The target was the antirestriction protein ArdA, from Eubacteriales.

Target sequence: MDAESNDYRITEMELPFAEEVDEDTTVDRLNDFYYTYESLPADLKEDYGELMCHFTSLEELHQHRHDIIHYSWCKNMADVAKHLLDNDPAFAELDERLARYFDFEAYGQYLDDNGKFIETEHGIYELP

Starting nanobody (VHH), numbered sequentially along the chain: QVQLQESGGGSVQAGGSLRLSCVASGSTFNIINMDWYRQAPGKQRELVAGIIIGSRTYYGDFVKGRFTISRDNAKNTVYLQMDSLKPEDTAVYYCAADERVGPGPTTAYWGHGTQVTVSS

This is the structural model for those sequences.
């Protein structure tokens, strides 16, 4: 037990990974959690709480840190759909008159139904 | 700037072994993490192994003890020892490094990759 854990309440309350820590956690293990968290890209740290709803542990989030796509400029799935299609050569070849009436909201819903997307105040994340 | 150069790839029969090396050069003082990834044709890139400098190593689920990552701190070099190789391990293997300067954002650098081919 961390007998000093009551004196470490700032650490538990101020650390985003506090749920990984209990009375059996050694100092070496706590350092491992800290370094793992600090190794995350800044945007993943900022949205850590919401991202962790979709991973079983800090280690799992960290292992996938380069597989998460952050659409920081996208407010909704229609924005994601437009971004992806704007970068799709097949869509670029579509007649402009047909492309102008394309339903990005519907395609965005299709993407959301067939993928793992989460909305945060800092944009949309696509999870692996 | 950080430059990464992989080496040690090649062809081997199933059950064989290879040792990959990745040498980091340039402004390497602020590297906090080094990883190996792989990508086979038509597949998504996937984590093979990684090391948080001064802390721990980790492995992708498919590794199942067959690969070992290690680091030579003096040379800014990471190694991937690959044993019991299977045809499914055929891929281009990429080295990656994460750099963080002070409280700033993390920047990822990628090598150009080295081909590993495992024949049955």
């Amino acid at each position: 037990m961390d007998a000093e854990s009551n004196d470490y309440r700032i650490t538990e309350m101020e650390l985003p990974f506090a749920e990984e820590v209990d009375e059996d956690t050694t100092v070496d293990r706590l350092n491992d959690f800290y370094y793992t968290y600090e190794s995350l890209p800044a945007d993943l740290k900022e949205d850590y709480g919401e991202l962790m709803c979709h991973f079983t542990s800090l280690e799992e989030l960290h292992q996938h840190r380069h597989d998460i796509i952050h659409y920081s400029w996208c407010k909704n799935m229609a924005d994601v759909a437009k971004h992806l299609l704007d970068n799709d050569p097949a869509f670029a070849e579509l007649d402009e008159r047909l492309a102008r009436y394309f339903d990005f909201e519907a395609y965005g819903q299709y993407l959301d139904d067939n993928g793992k997307f989460i909305e945060t105040e800092h944009g949309i994340y696509e999870l692996p | 700037q950080v430059q990464l150069q992989e080496s040690g790839g090649g062809s081997v029969q199933a059950g064989g072994s290879l040792r990959l090396s990745c040498v980091a050069s340039g402004s390497t003082f602020n590297i906090i993490n080094m990883d190996w990834y792989r990508q086979a044709p038509g597949k998504q890139r996937e984590l093979v192994a990684g090391i948080i400098i001064g802390s721990r190593t980790y492995y992708g689920d498919f590794v199942k003890g067959r690969f070992t990552i290690s680091r030579d701190n003096a040379k800014n070099t990471v190694y991937l020892q690959m044993d019991s190789l299977k045809p499914e391990d055929t891929a281009v293997y990429y080295c990656a490094a994460d750099e963080r300067v002070g409280p700033g954002p993390t920047t990822a650098y990628w090598g150009h990759g080295t081909q590993v081919t495992v024949s049955s």

All structures and effects on binding described here were computed, and none has been tested by experiment.

The first variant carried Arg100Ser in CDR3. The arginine had packed against the target's Glu38, forming a salt bridge with its side chain and a hydrogen bond with its backbone, although it also lay near the like-charged Lys45. The variant came out far behind in the prediction, and the starting design remained the parent. No reliable pose was found with serine. Short and uncharged, it probably could not replace the pairing with Glu38, which seemed to outweigh any repulsion from Lys45.

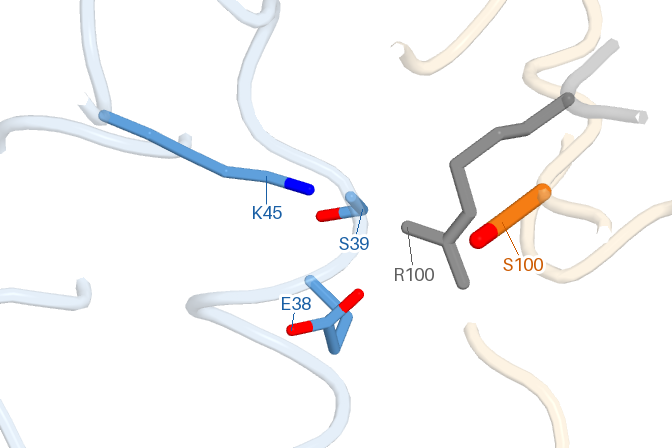
Arg100Ser, with the old side chain in gray, the new one in orange, and target residues Glu38, Ser39 and Lys45 in blue. Each close-up shows one of several predicted models, with close polar atoms joined by dashes; the discussion ignores those that don't recur across predictions.

In CDR1, Asn33Val replaced a residue that only grazed the target's Ser39, His62 and Arg65. The calculation favored this variant, which became the parent. Valine made the same marginal contacts, while the binder's Thr106 gained packing against the target's Pro41. A small nonpolar side chain may have suited a position where asparagine had no hydrogen-bond partner on the target, but the local contacts did not explain the gain.

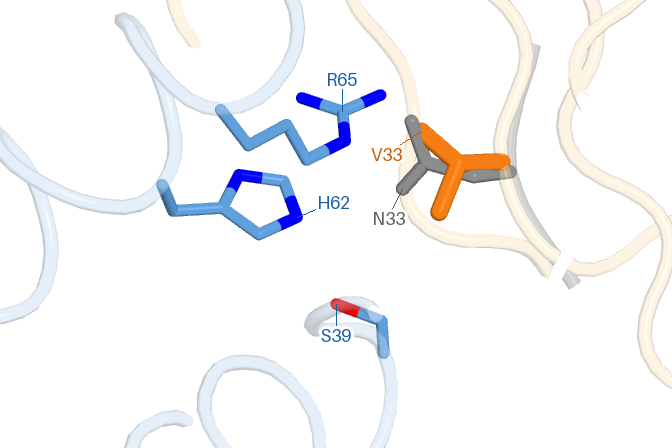
Asn33Val near target residues Ser39, His62 and Arg65.

Ala108Tyr enlarged a CDR3 residue that had been in faint contact with the target's His66. The prediction was essentially unchanged, and the parent was kept. Tyrosine packed against the target's Pro41 and His66, and hydrogen bonds appeared elsewhere, from the binder's Tyr37 and Arg100. However, Arg100 lost its salt bridge with Glu38, Ser55 its hydrogen bond to Asp32, and Tyr58 its packing on Gln63. The gains and losses apparently cancelled.

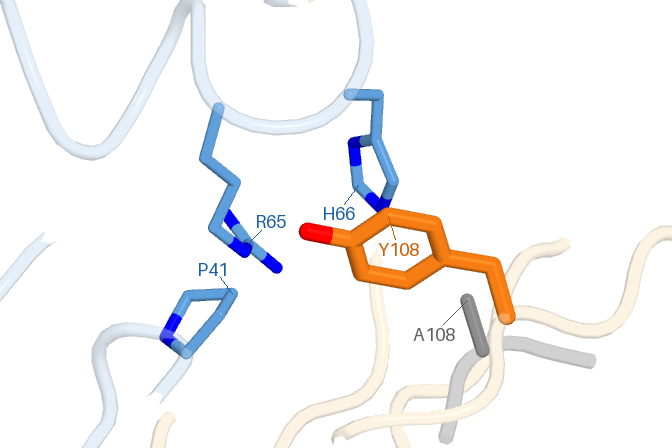
Ala108Tyr with target residues Pro41, Arg65 and His66.

Ser55Gly removed a CDR2 side chain from a position that hydrogen-bonded to the target's Asp32 and lay against Tyr35. This variant came out behind the parent in the prediction and was dropped. Glycine made no persistent contact, and the binder's Ile52 lost its packing on His62, although Val33 gained some on Arg65. The missing hydrogen bond, perhaps together with a more flexible loop, was the likely cost.

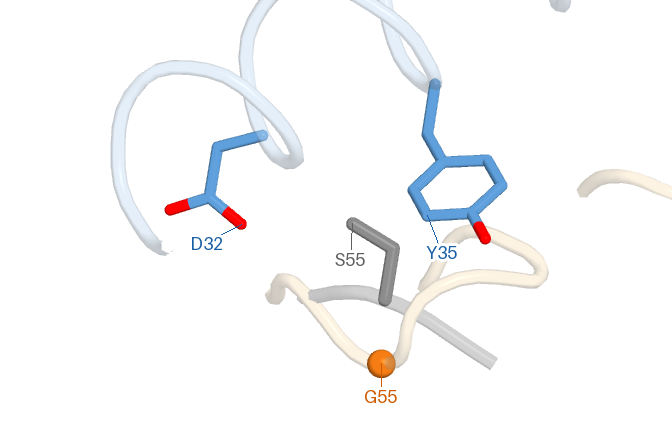
Ser55Gly beside target residues Asp32 and Tyr35.

The neighboring position was changed by Arg56Pro. The arginine had packed against the target's Asp32 and hydrogen-bonded to Thr36, with its charge close to that of Arg29. The calculation had no real preference, so the parent stood. Proline retained the packing on Asp32; elsewhere, the binder's Val33 gained contact with Arg65 and Arg100 lost its salt bridge with Glu38. Relief from the nearby positive charge may have offset the lost polar interactions.

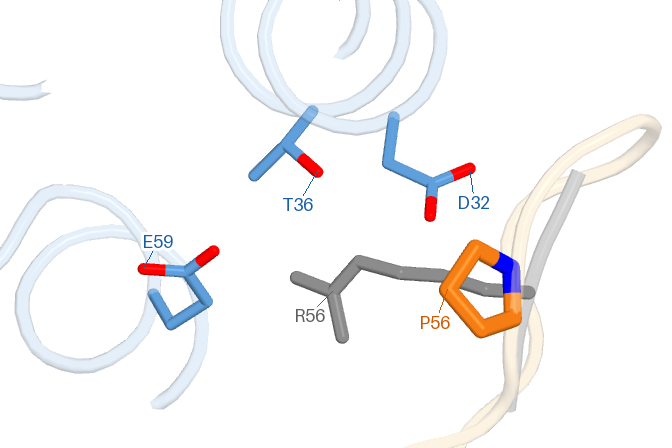
Arg56Pro with target residues Asp32, Thr36 and Glu59.

Asp35Tyr altered the CDR1 residue that formed a salt bridge with the target's Arg65. It was strongly disfavored by the calculation and was not retained. The variant could not be placed on the target with confidence. Tyrosine both removed the negative charge and introduced a bulky ring, and either could have disrupted the pairing with Arg65.

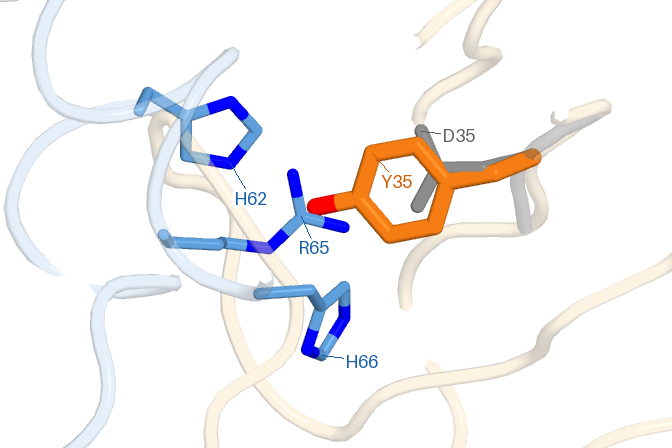
Asp35Tyr, superimposed on the parent's pose, with target residues His62, Arg65 and His66.

Tyr59Gln changed a CDR2 residue that merely brushed the target's Gln63. The variant came out level with the parent in the prediction and was not adopted. Glutamine was just as peripheral, which suggested that the aromatic ring had contributed little to the interface.

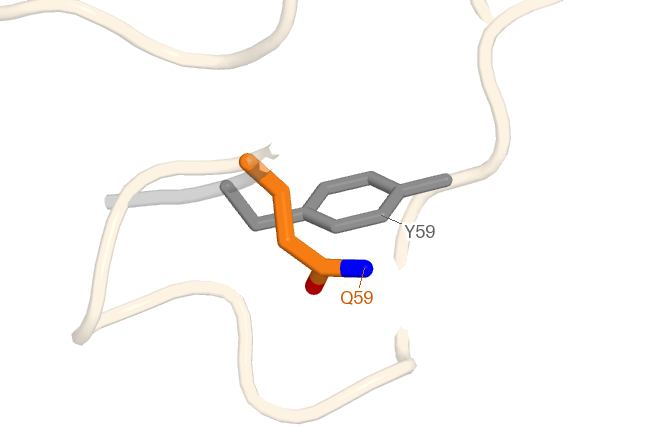
Tyr59Gln, with no target residue close enough to be drawn.

Gly54Thr added a side chain at a CDR2 position that had no lasting contact with the target. This variant came out ahead in the prediction and became the parent, now carrying Val33 and Thr54. Threonine packed against the target's Asn31, Asp32 and Tyr35 and hydrogen-bonded to Asp32. The binder's Ile32 also gained packing on Tyr35 and Glu38, as did Val33 on Ser39, while Ile52 drew away from Thr36 and His62 and Ser55 lost its bond to Asp32. With both a hydroxyl and a methyl group, threonine seemed well matched to a helical surface that placed a carboxylate near an aromatic ring.

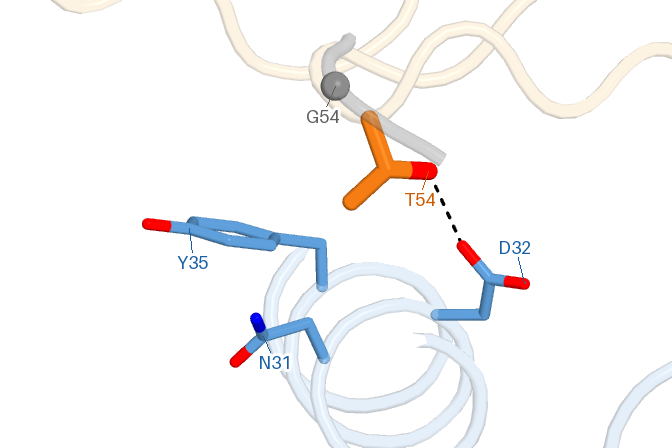
Gly54Thr, with the earlier binder superimposed on the new pose, beside target residues Asn31, Asp32 and Tyr35.

Asp35Lys reversed the charge of the binder residue paired with the target's Arg65. The calculation disfavored it heavily, leaving the parent in place. No dependable pose emerged. Like tyrosine, lysine could not supply the salt bridge, and it would also have set a positive charge against the arginine.

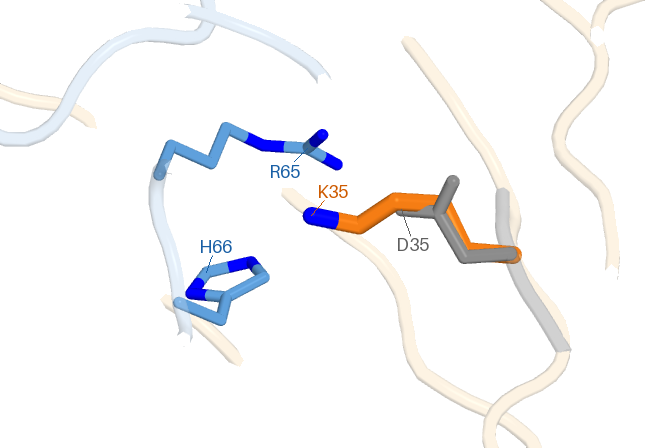
Asp35Lys, superimposed on the parent's pose, with target residues Arg65 and His66.

In CDR3, Asp98Tyr replaced another acidic partner of the target's Arg65, one that also hydrogen-bonded to His66 and packed against Ser39. The variant fell far behind in the prediction and was discarded. Its position on the target was uncertain. A compact carboxylate could serve the arginine and the histidine at once, which a large neutral ring was unlikely to do.

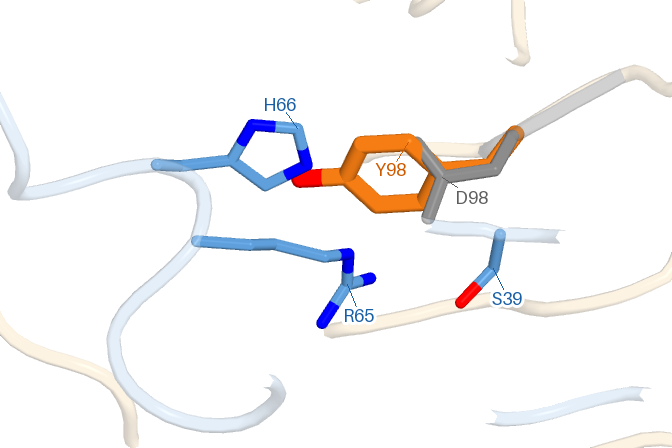
Asp98Tyr, superimposed on the parent's pose, with target residues Ser39, Arg65 and His66.

Ile53Leu exchanged a CDR2 residue that packed against the target's Tyr35 for its isomer. The calculation disfavored the substitution by a wide margin, and isoleucine was kept. Leucine made no stable contact with the target. The binder's Ile32 also lost Tyr35 and Glu38, and Val33 lost His62, despite a new salt bridge from Arg45 to Asp67 and new packing by Arg56 on Asn31 and Tyr35. Because the isomers differ mainly in shape, isoleucine's branch close to the backbone may have helped seat the loop against the helix.

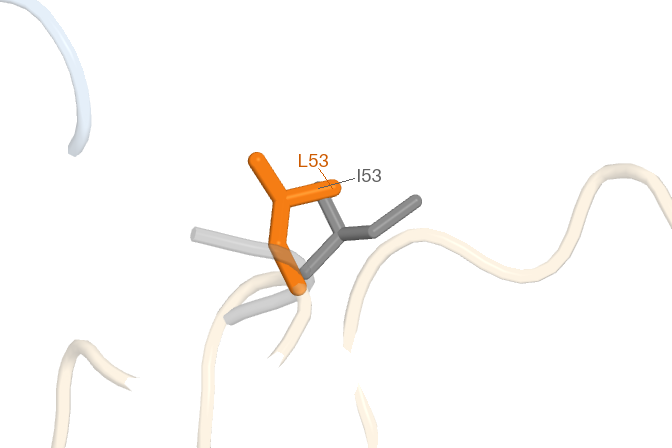
Ile53Leu, with the earlier binder superimposed on the new pose and no target residue close enough to be drawn.

Ile53Tyr and Arg56Lys were introduced together. In the parent, Ile53 rested on the target's Tyr35, while Arg56 packed against Asp32 and formed a salt bridge with it, still near Arg29. The pair came out far behind in the prediction, and neither was carried forward. Tyrosine still reached Tyr35, and lysine touched Asp32 without the salt bridge. The binder's Ile52 regained Thr36 and His62 and Val33 shifted from Ser39 to Arg65, but Ile32 again lost Tyr35 and Glu38. That loss, shared with Ile53Leu, hinted that Ile53 supported the neighboring CDR1 contacts, although the two substitutions could not be separated.

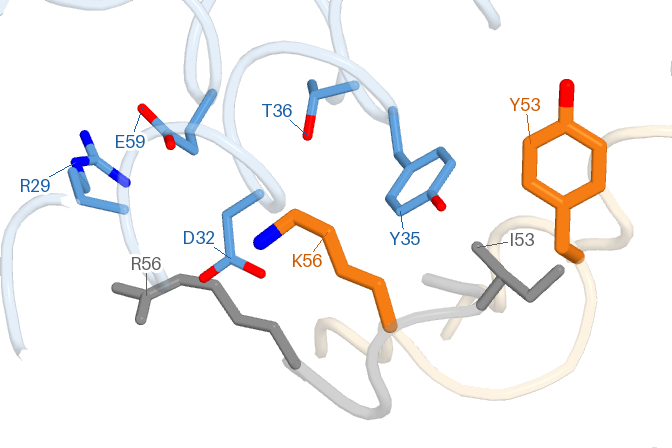
Ile53Tyr and Arg56Lys with target residues Arg29, Asp32, Tyr35, Thr36 and Glu59.

Asp35His placed an imidazole where the binder's carboxylate had paired with the target's Arg65. The calculation strongly disfavored this variant, and the parent was unchanged. Once more, no trustworthy pose was obtained. Tyrosine, lysine and histidine all lacked the negative charge and were all larger than aspartate, so the position appeared to need an acid, a small side chain, or both.

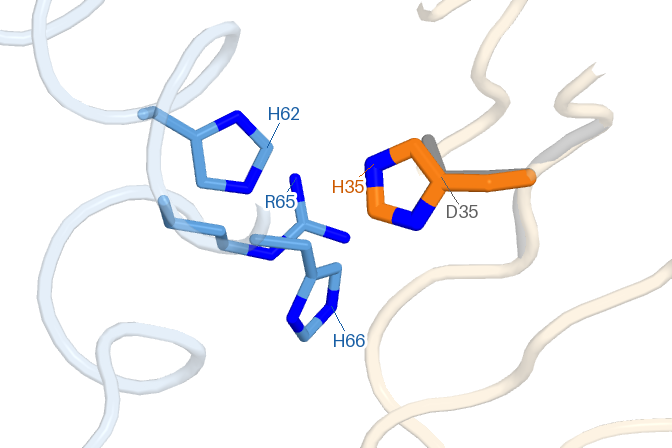
Asp35His, superimposed on the parent's pose, with target residues His62, Arg65 and His66.

Ile52Thr made a CDR2 residue smaller and more polar. In this parent, the isoleucine lay only at the fringe of the target's Asp32, Tyr35 and Thr36. The variant came out far behind in the prediction and was set aside. It yielded no convincing pose, a result that such light contacts did not explain. The hydrophobic side chain may have been needed to hold the loop in shape.

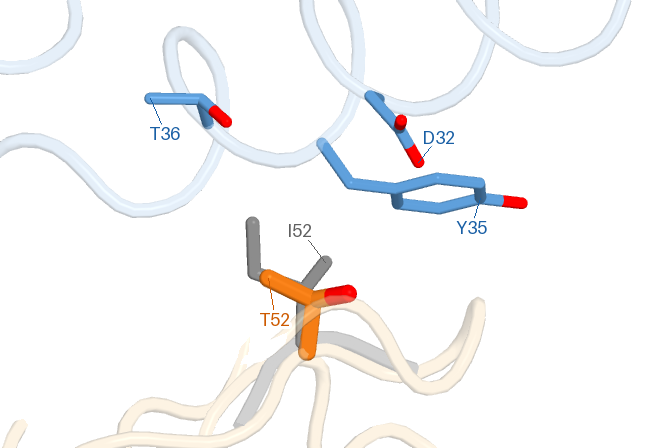
Ile52Thr, superimposed on the parent's pose, with target residues Asp32, Tyr35 and Thr36.

Tyr58Asp replaced a CDR2 ring that packed against the target's His62 and Gln63. It was heavily disfavored by the calculation, so tyrosine stayed. The modeled placement was unreliable. Aspartate probably could not cover the same surface, and its charge may have been unwelcome near the target's Glu59.

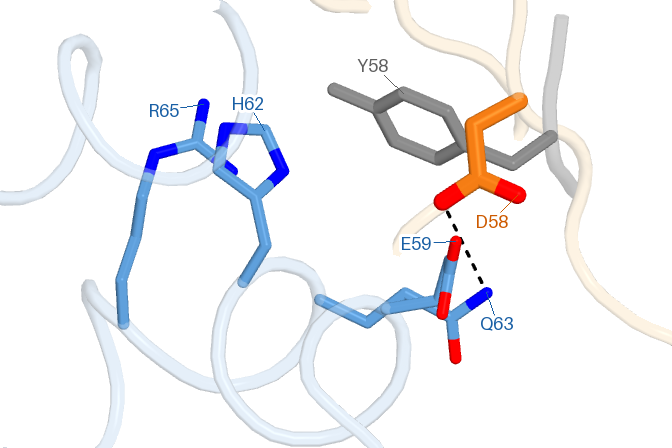
Tyr58Asp with target residues Glu59, His62, Gln63 and Arg65.

Ile32Leu in CDR1 was combined with Pro105Leu in CDR3. Ile32 had packed against the target's Tyr35, Glu38 and Ser39, whereas Pro105 had only skimmed Ala42. The calculation favored the pair, and both were carried forward. Leu32 kept the same partners, and Leu105 made no consistent contact. The binder's Val33 and Asp98 lost their packing on Ser39, and Arg100 was no longer close to the target's Lys45. Reduced charge repulsion may have helped, but neither substitution could be credited alone.

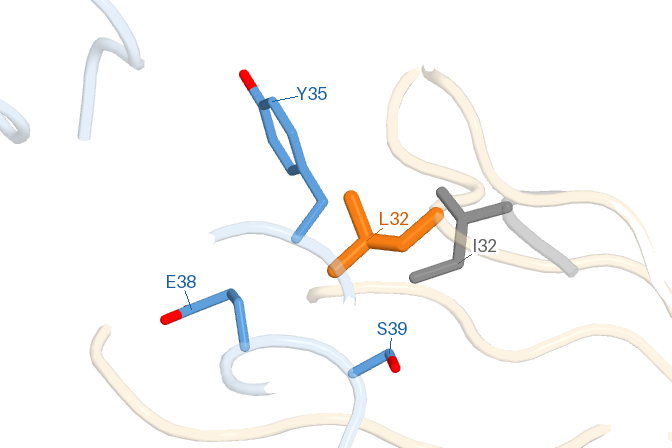
Ile32Leu with target residues Tyr35, Glu38 and Ser39.

This variant was the best design overall. With Ile32Leu, Asn33Val, Gly54Thr and Pro105Leu, it came out far ahead of the starting nanobody in the prediction, and its interface was modeled with confidence.

Final sequence: QVQLQESGGGSVQAGGSLRLSCVASGSTFNILVMDWYRQAPGKQRELVAGIIITSRTYYGDFVKGRFTISRDNAKNTVYLQMDSLKPEDTAVYYCAADERVGPGLTTAYWGHGTQVTVSS

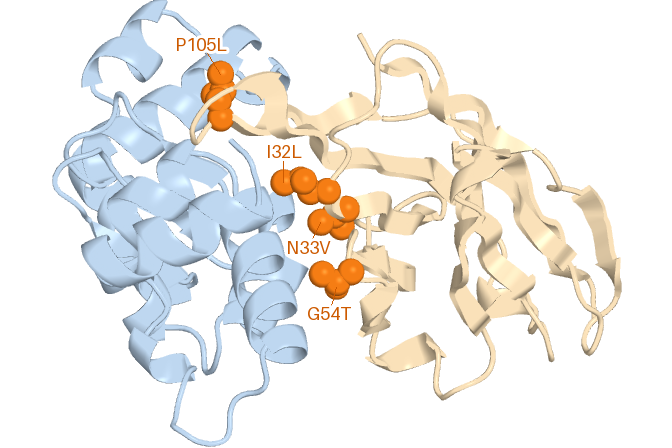
The final complex, with the target in pale blue, the binder in pale orange, and side chains that differ from the start as orange spheres.

Taken together, the predictions favored a binder that met the charges on ArdA's helices: aspartates at 35 and 98 facing the target's Arg65, and arginine at 100 facing Glu38. Around the target's Tyr35, they favored an aliphatic side chain at 32, isoleucine at 53, and threonine at 54, which also hydrogen-bonded to Asp32. They preferred isoleucine at 52, tyrosine at 58 against His62 and Gln63, and valine over asparagine at 33. Framework residues Tyr37, Arg45, Leu47 and Trp110 completed the modeled interface at the target's Gln63 and His66, but were never varied. Binder positions 59 and 108 tolerated the substitutions tried, and 56 tolerated proline. The changes to avoid, according to the calculations, were replacing the acids with larger neutral or basic residues, shortening Arg100 to serine, reshaping Ile53, putting smaller polar residues at 52 or 58, and trimming Ser55 to glycine.